Target, a thiamine-binding protein domain-containing protein from Cytophagales: MHQINLGIQVVPIAAADQGYPIIDECIALIQKSGISYTVTPFETVLEGNYKEIMSLVHDIYERANTLSPETVINIRIHSKQNKDVVAKDKTDKF

Starting minibinder, 90 residues: SRELEQSVRNRSKAFLRNVERHVKELDDDEAKDLRKFAKEFVKDLKKAAKNPKLFDKIEKKYLKKVKKFPEFEEMVGIHARQLKRFAELA

Co-folded model of the target and the binder:
């Protein structure tokens, strides 16, 4: 199974002072997972095996739902049928 | 599976990197104890990559042992749980 890129953005719908702490906890889950990631202003891009990434996404969902009364989670997946998606190939040209 | 074994190798490297960062704040005896804990945990995770039934036993064992190193309790839980889930999907 080939490597993917998955963009994830957690958007807590909570009191104004609660949003960033909730997002920070989700990023900490990613940091502690050992999965390759890049934080951007809009989303965190995960790079790796689909099934492993979705195991992490499950934990992110559960943590966000524990901390926030309402959450929107945006997920985008870049997948190729027969080869790895490599985030460095998209960014190193610049 | 090969994908699970690679995941365990990658997570083991990340875990050990966090341990070496943290030992800088510890005395020599505490650092030795934490490194021993981490080496044993990584070794058992690698065994479980080849026999996934072991993940439940490993989770129970190391969540108990990690209480001596509370800074690592959540990370041990995350690795054991996420690797078990990966093995179940594979």
């Amino acid at each position: 199974m080939h490597q993917i890129n998955l963009g994830i953005q957690v958007v807590p719908i909570a009191a104004a002072d609660q949003g960033y702490p909730i997002i920070d906890e989700c990023i900490a889950l990613i940091q502690k997972s050992g999965i390759s990631y890049t934080v951007t202003p809009f989303e965190t891009v995960l790079e790796g095996n689909y099934k492993e990434i979705m195991s992490l996404v499950h934990d992110i969902y559960e943590r966000a739902n524990t901390l926030s009364p309402e959450t929107v989670i945006n997920i985008r997946i870049h997948s190729k049928q027969n080869k790895d998606v490599v985030a460095k190939d998209k960014t190193d040209k610049f | 599976s090969r994908e699970l074994e690679q995941s365990v190798r990658n997570r083991s490297k990340a875990f050990l990197r966090n341990v070496e960062r943290h030992v800088k704040e510890l005395d020599d005896d505490e650092a030795k104890d934490l490194r021993k804990f981490a080496k044993e945990f990584v070794k058992d995770l690698k065994k479980a990559a080849k026999n996934p039934k072991l993940f439940d036993k490993i989770e129970k064992k190391y969540l108990k042992k990690v209480k001596k190193f509370p800074e690592f309790e959540e990370m041990v839980g995350i690795h054991a749980r996420q690797l078990k889930r990966f093995a179940e999907l594979a």

The site comprises the target's helical residues Leu29, Lys32, Ser33, Lys51, Glu52, Met54, Ser55, Leu56, His58, Asp59 and Arg63, together with loop residues Met1, Gly34, Ile35 and Asn49. The binder meets it with helices 1 and 4. All structures are predicted, and the binding outcomes are computed from their interfaces rather than measured. Each design is made from, and compared with, the template, meaning the best design so far.

## Design 1: I78E

Under I78E, predicted binding to the target is worse. Ile78, on binder helix 4, rests against target Leu29 and Lys32, whereas the glutamate variant cannot be placed reliably. Although glutamate could in principle pair with the lysine, putting a charge beside the leucine probably costs more than it returns.

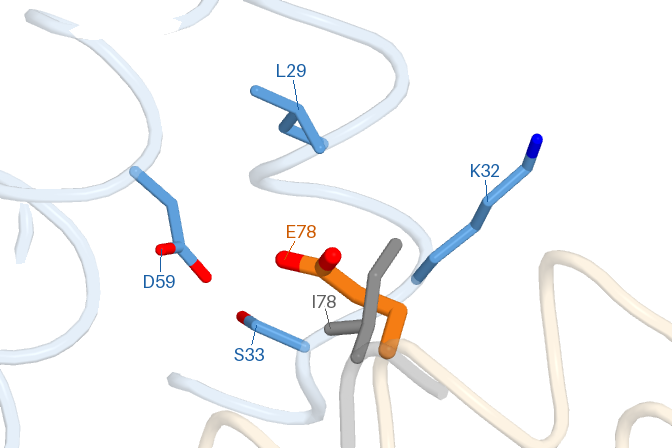
I78E laid onto the template's pose, with the old side chain in gray, the new one in orange, and target Leu29, Lys32, Ser33 and Asp59 in blue. Dashes in these pictures mark polar contacts in a single prediction; some don't hold up in repeat predictions, and the text doesn't count them.

## Design 2: R81Y

Once R81Y is made, the binder is expected to grip the target more loosely than the template does. Arg81 on helix 4 forms a salt bridge with target Asp59. The variant has no dependable bound structure, plausibly because neutral tyrosine cannot supply that charge pairing.

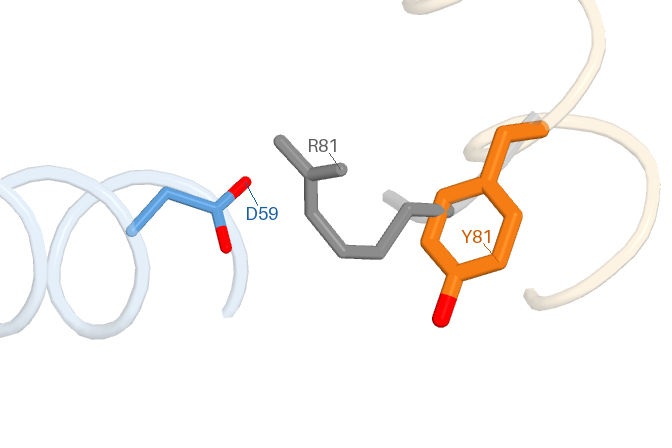
R81Y beside target Asp59.

## Design 3: E3F

By the model's reckoning, the E3F variant is a weaker binder than the template. Glu3 on binder helix 1 hydrogen-bonds to target Asn49 and the backbone of target Met1. A phenyl ring cannot keep these bonds, which may be why the variant's placement is uncertain.

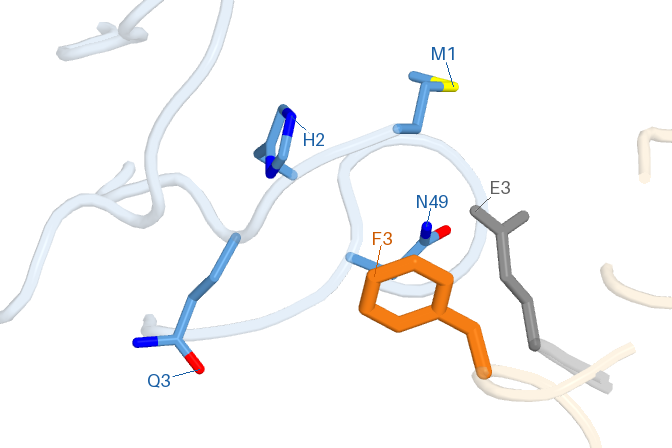
E3F with target Met1, His2, Gln3 and Asn49.

## Design 4: R11I+R85K

With R11I+R85K, computed binding is worse. Arg11 on helix 1 pairs with target Glu52 and hydrogen-bonds to the Ser33 backbone, while Arg85 on helix 4 engages target Ser55, His58 and Asp59. No reliable complex emerges. Isoleucine removes a charge and lysine offers fewer hydrogen-bond donors, but this design cannot separate their effects.

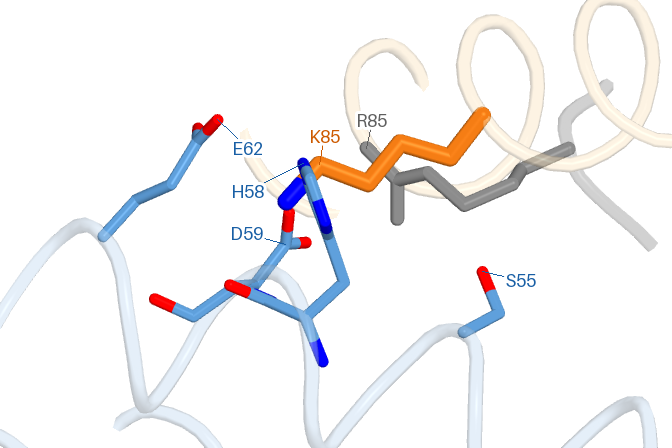
R85K overlaid on the template's pose, with target Ser55, His58, Asp59 and Glu62.

## Design 5: Q82N+F86L

After Q82N+F86L, the modelled grip is looser than the template's. On helix 4, Gln82 lies against target Ser55 and Leu56 and hydrogen-bonds to Asp59, and Phe86 covers target Asn49, Lys51 and Glu52. The variant's binding mode is unresolved. Both new side chains are smaller, and either might fall short of its partners.

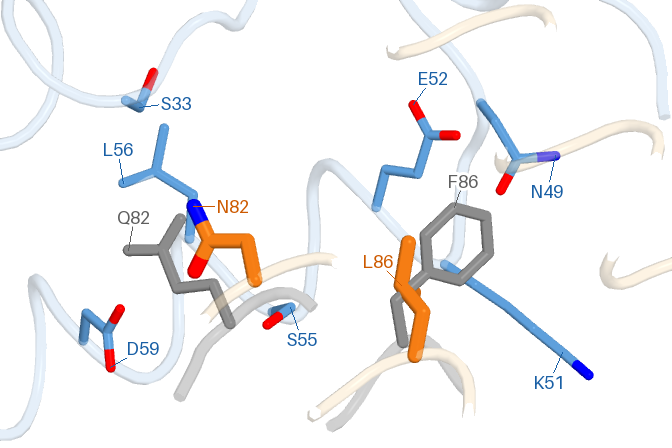
Q82N+F86L among target Asn49, Lys51, Glu52, Ser55, Leu56 and Asp59.

## Design 6: E74H

The model rates the E74H variant a weaker binder than the template. Glu74 on helix 4 forms salt bridges with target Lys32 and Arg63. With histidine the binder finds no convincing position, suggesting that this basic patch needs a negative partner.

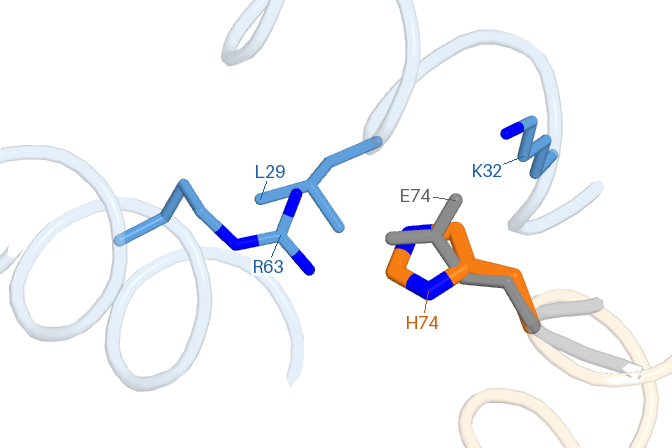
E74H overlaid on the template's pose, near target Leu29, Lys32 and Arg63.

## Design 7: R85N

Under R85N, binding is predicted to worsen. Binder Arg85 hydrogen-bonds to the side chain and backbone of target Ser55, leans on His58 and pairs with Asp59. Short, neutral asparagine probably cannot span this network, and the variant is not docked with confidence.

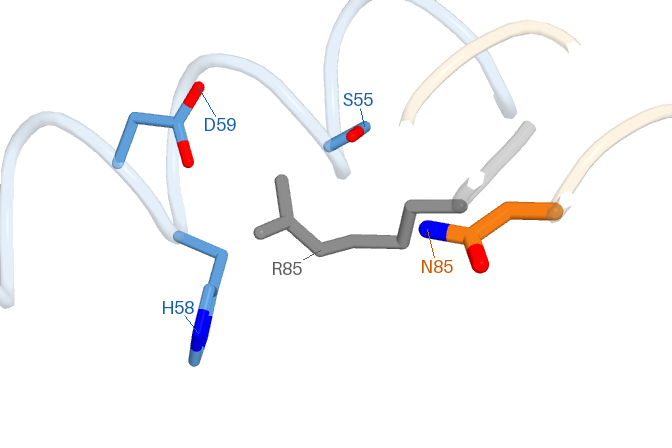
R85N facing target Ser55, His58 and Asp59.

## Design 8: F86M

Once F86M is made, the binder is predicted to grip more tightly than the template does. Met86 keeps the phenylalanine's packing against target Lys51 and Glu52 but gives up Asn49. Elsewhere, binder Met75 no longer rests on target Lys32, and binder His79 loses its hydrogen bond to that residue's backbone. These losses do not explain the gain, though a flexible side chain may fit better than a rigid ring. F86M is carried forward.

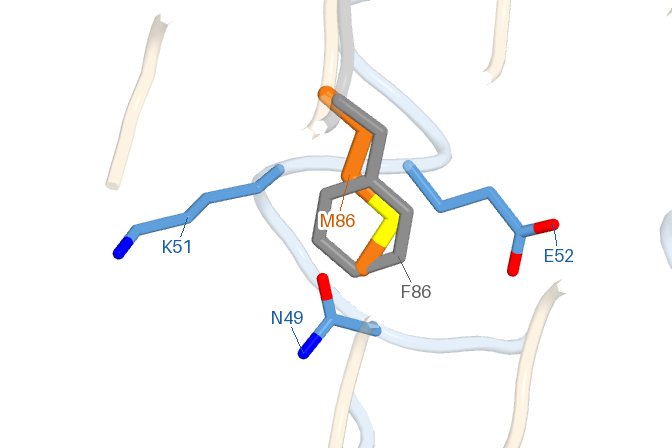
F86M with target Asn49, Lys51 and Glu52.

## Design 9: Q82P+L89F

By the model's estimate, Q82P+L89F makes a far weaker binder than the template. Binder Gln82 hydrogen-bonds to target Ser55 and Asp59, and Leu89, at the end of helix 4, contacts target Lys51. The variant yields no trustworthy complex. Proline removes the side-chain amide and tends to break helices, although the phenylalanine may also contribute.

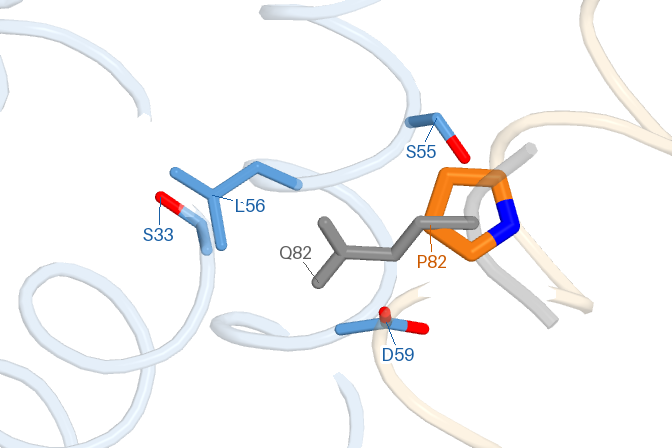
Q82P with target Ser33, Ser55, Leu56 and Asp59.

## Design 10: R11W+H79Y

Under R11W+H79Y, computed binding is far worse. Binder Arg11 and His79 both lie against target Ser33, and the arginine also pairs with target Glu52. The variant's orientation is uncertain. Larger rings may crowd the serine and the salt bridge cannot form, but neither replacement is isolated here.

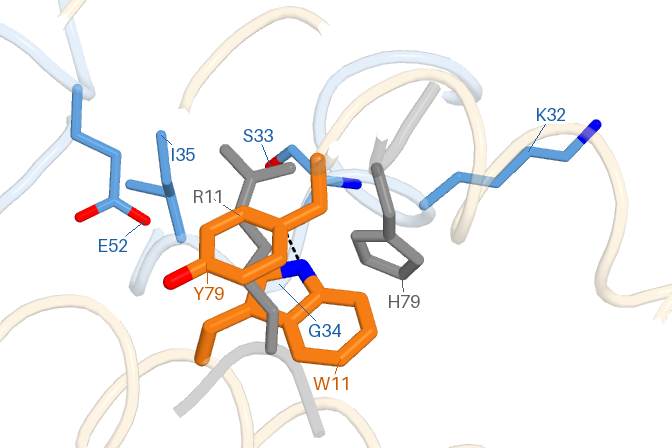
R11W+H79Y around target Lys32, Ser33, Gly34, Ile35 and Glu52.

## Design 11: S7V

With S7V in place, the binder is expected to hold the target more tightly than the template does. Ser7 on helix 1 hydrogen-bonds to target Glu52; valine instead nestles against both Asn49 and Glu52. Binder Glu3 also gains a salt bridge to target Lys51. The added packing and charge pairing appear to outweigh a hydrogen bond that water could replace. S7V joins F86M in the template.

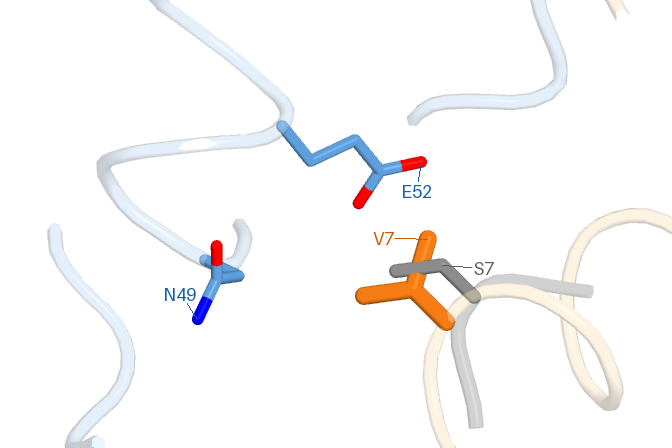
S7V beside target Asn49 and Glu52.

## Design 12: I78V+Q82E

The I78V+Q82E variant is modelled as a much weaker binder than the template. Binder Ile78 now contacts target Leu29, Lys32 and Ser33, and binder Gln82 still hydrogen-bonds to target Asp59. The variant has no well-defined placement. Valine may loosen the packing and glutamate may repel the aspartate, with their shares unknown.

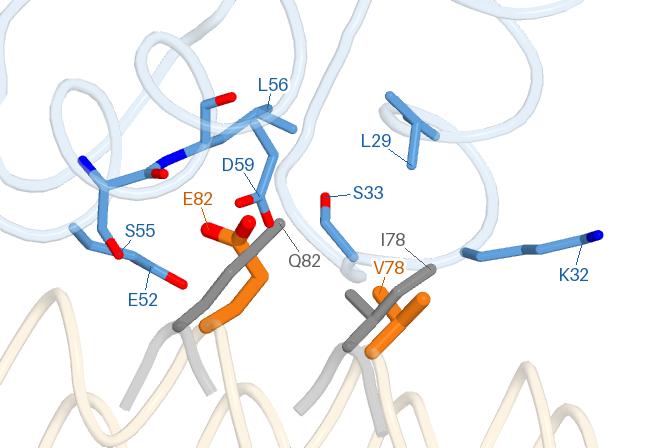
I78V+Q82E overlaid on the template's pose, with target Leu29, Lys32, Ser33, Ser55, Leu56 and Asp59.

## Design 13: I78V

Under I78V alone, predicted binding is far worse. Valine is only a carbon smaller than binder Ile78, yet no reliable complex remains. The full side chain seems necessary to fill the space against target Leu29, Lys32 and Ser33. This replacement could account for the preceding result, leaving the effect of Q82E open.

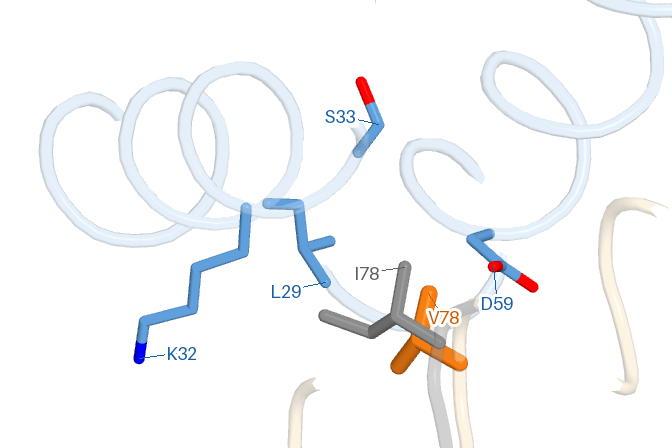
I78V overlaid on the template's pose, near target Leu29, Lys32, Ser33 and Asp59.

## Design 14: R11W

Once R11W is made, the predicted grip is much looser than the template's. Binder Arg11 runs along target Ser33, Ile35 and Glu52, bonding to the serine's backbone and pairing with the glutamate. Tryptophan leaves the docking unresolved even without H79Y, so bulk apparently cannot stand in for a flexible, charged side chain.

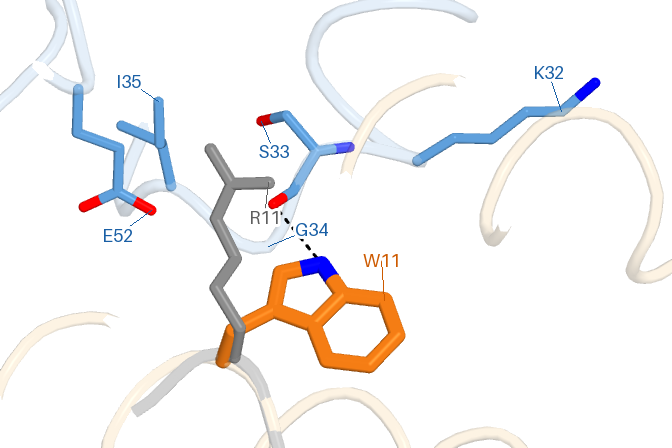
R11W with target Lys32, Ser33, Gly34, Ile35 and Glu52.

## Design 15: L89M+A90S

By the model's reckoning, the L89M+A90S variant is a stronger binder than the template. Binder Leu89 reaches only target Lys51, whereas methionine extends to Met54 and Ser55 as well. The binder's terminal loop residue 90 merely grazes Lys51 as either alanine or serine, and binder Glu3 loses its bond to the target Met1 backbone. Broader packing by methionine is the likelier cause, though neither replacement is tested alone. Both are carried forward.

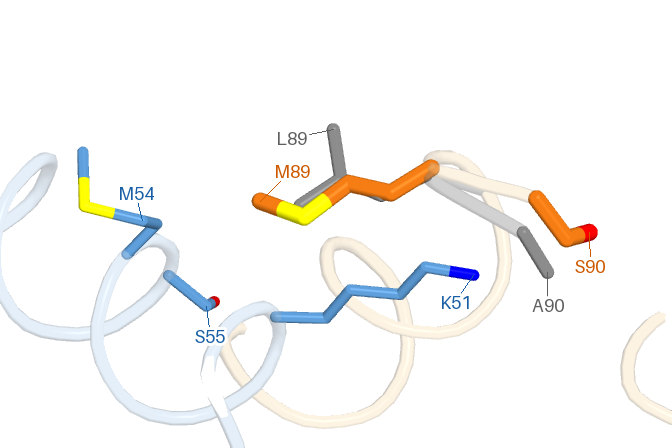
L89M+A90S beside target Lys51, Met54 and Ser55.

## Design 16: R85K

Under R85K, modelled binding is far worse. Lysine retains the charge of binder Arg85, yet the variant cannot be positioned with confidence. Arginine's flat, branched guanidinium group probably lets it bond to target Ser55, rest on His58 and pair with Asp59 at once, which is difficult for a lone amine.

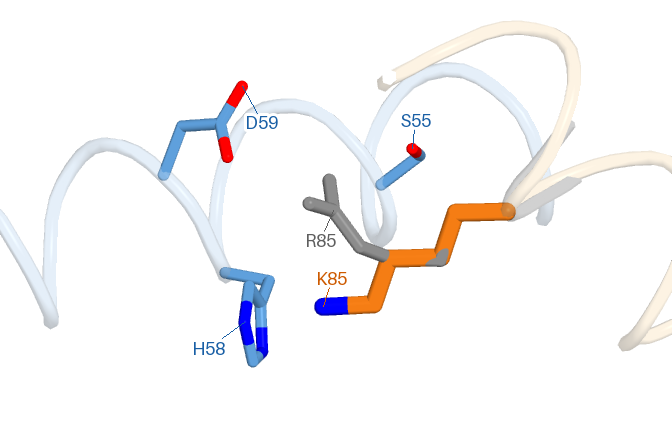
R85K overlaid on the template's pose, facing target Ser55, His58 and Asp59.

## Design 17: I78E

When I78E is made in the current template, the binder is expected to grip far more loosely. The packing of binder Ile78 against target Leu29, Lys32 and Ser33 again gives way to an uncertain complex. The replacements adopted since design 1 do not appear to make a charge tolerable here.

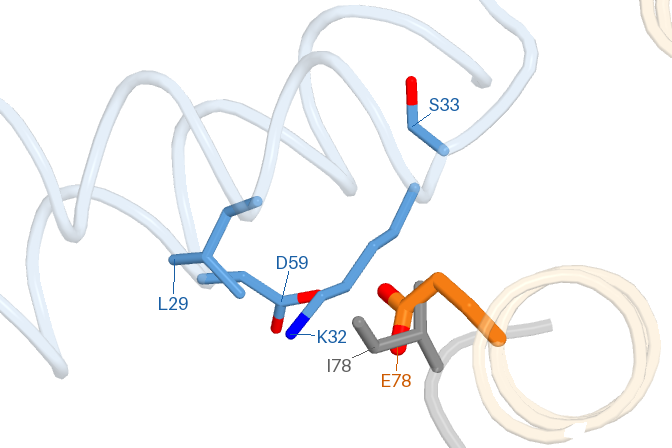
I78E with target Leu29, Lys32, Ser33 and Asp59.

## Design 18: M89E+S90D

The model judges the M89E+S90D variant a weaker binder than the template. Binder Glu89 only brushes target Lys51, giving up methionine's packing against Lys51, Met54 and Ser55. Binder Asp90 gains a salt bridge to that lysine, and binder Arg81 and Gln82 settle against target Asp59. These gains seem insufficient to offset the lost packing, although the replacements are not separated.

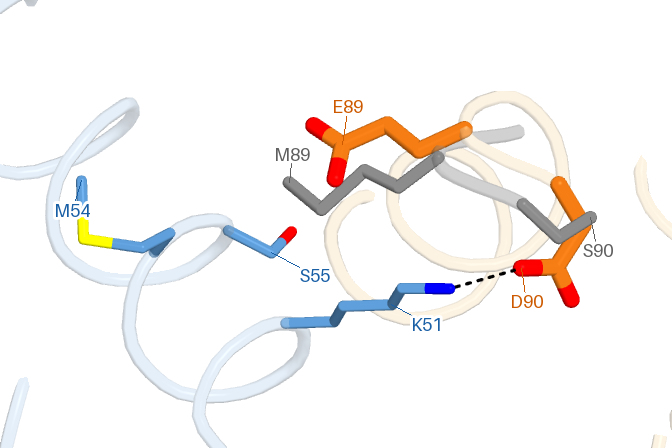
M89E+S90D near target Lys51, Met54 and Ser55.

## Design 19: M89H

Under M89H, predicted binding is worse. Binder His89 makes only glancing contact with target Lys51 and no longer covers Met54 or Ser55. Binder Arg81 gains packing against target Asp59 but also approaches the like charge of target Arg63. As with glutamate, the loss of methionine's nonpolar contact is a plausible cause.

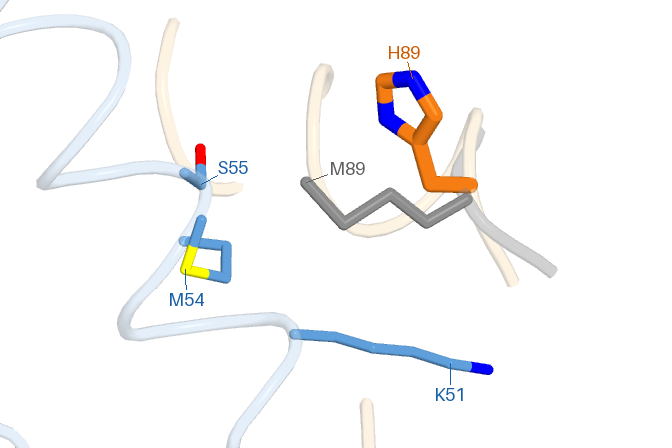
M89H with target Lys51, Met54 and Ser55.

## The resulting binder

Design 15 is the best overall, carrying S7V+F86M+L89M+A90S. Its interface is modelled with confidence, and it is predicted to bind far better than the starting design.

Final sequence: SRELEQVVRNRSKAFLRNVERHVKELDDDEAKDLRKFAKEFVKDLKKAAKNPKLFDKIEKKYLKKVKKFPEFEEMVGIHARQLKRMAEMS

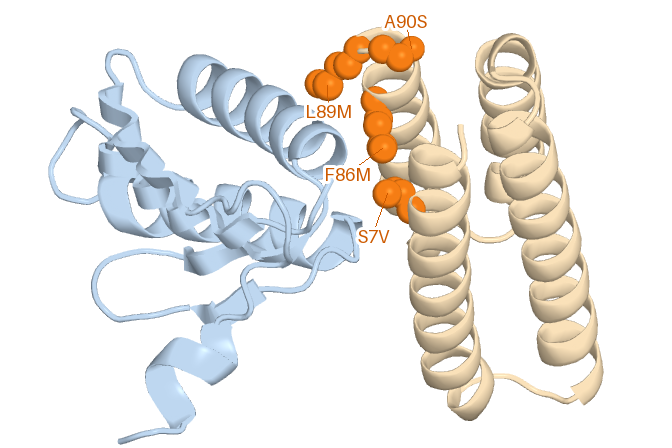
The whole final complex, with the target in pale blue, the binder in pale orange and the side chains changed by S7V+F86M+L89M+A90S as orange spheres.

## What the target wants

The predictions favor a helix 4 that keeps its central contacts: acidic Glu74 for target Lys32 and Arg63, full-sized nonpolar Ile78 for target Leu29, Lys32 and Ser33, and Arg81 and Arg85 for target Asp59. At binder position 85, positive charge alone is not enough. Binder Gln82 also bonds to Asp59, though it is only ever replaced alongside another residue. On helix 1, they favor Glu3 by target Asn49 and Lys51, and Arg11 between target Ser33 and Glu52.

Around target Asn49, Lys51, Glu52, Met54 and Ser55, the predictions favor nonpolar packing even though the surface is mostly polar: valine at binder position 7 and flexible methionines at 86 and 89, the latter adopted together with Ser90. They argue against aromatic rings in place of the binder's charged residues at 3, 11, 74 and 81, a shorter or charged side chain at 78, lysine or asparagine at 85, polar side chains at 89, and probably proline within helix 4.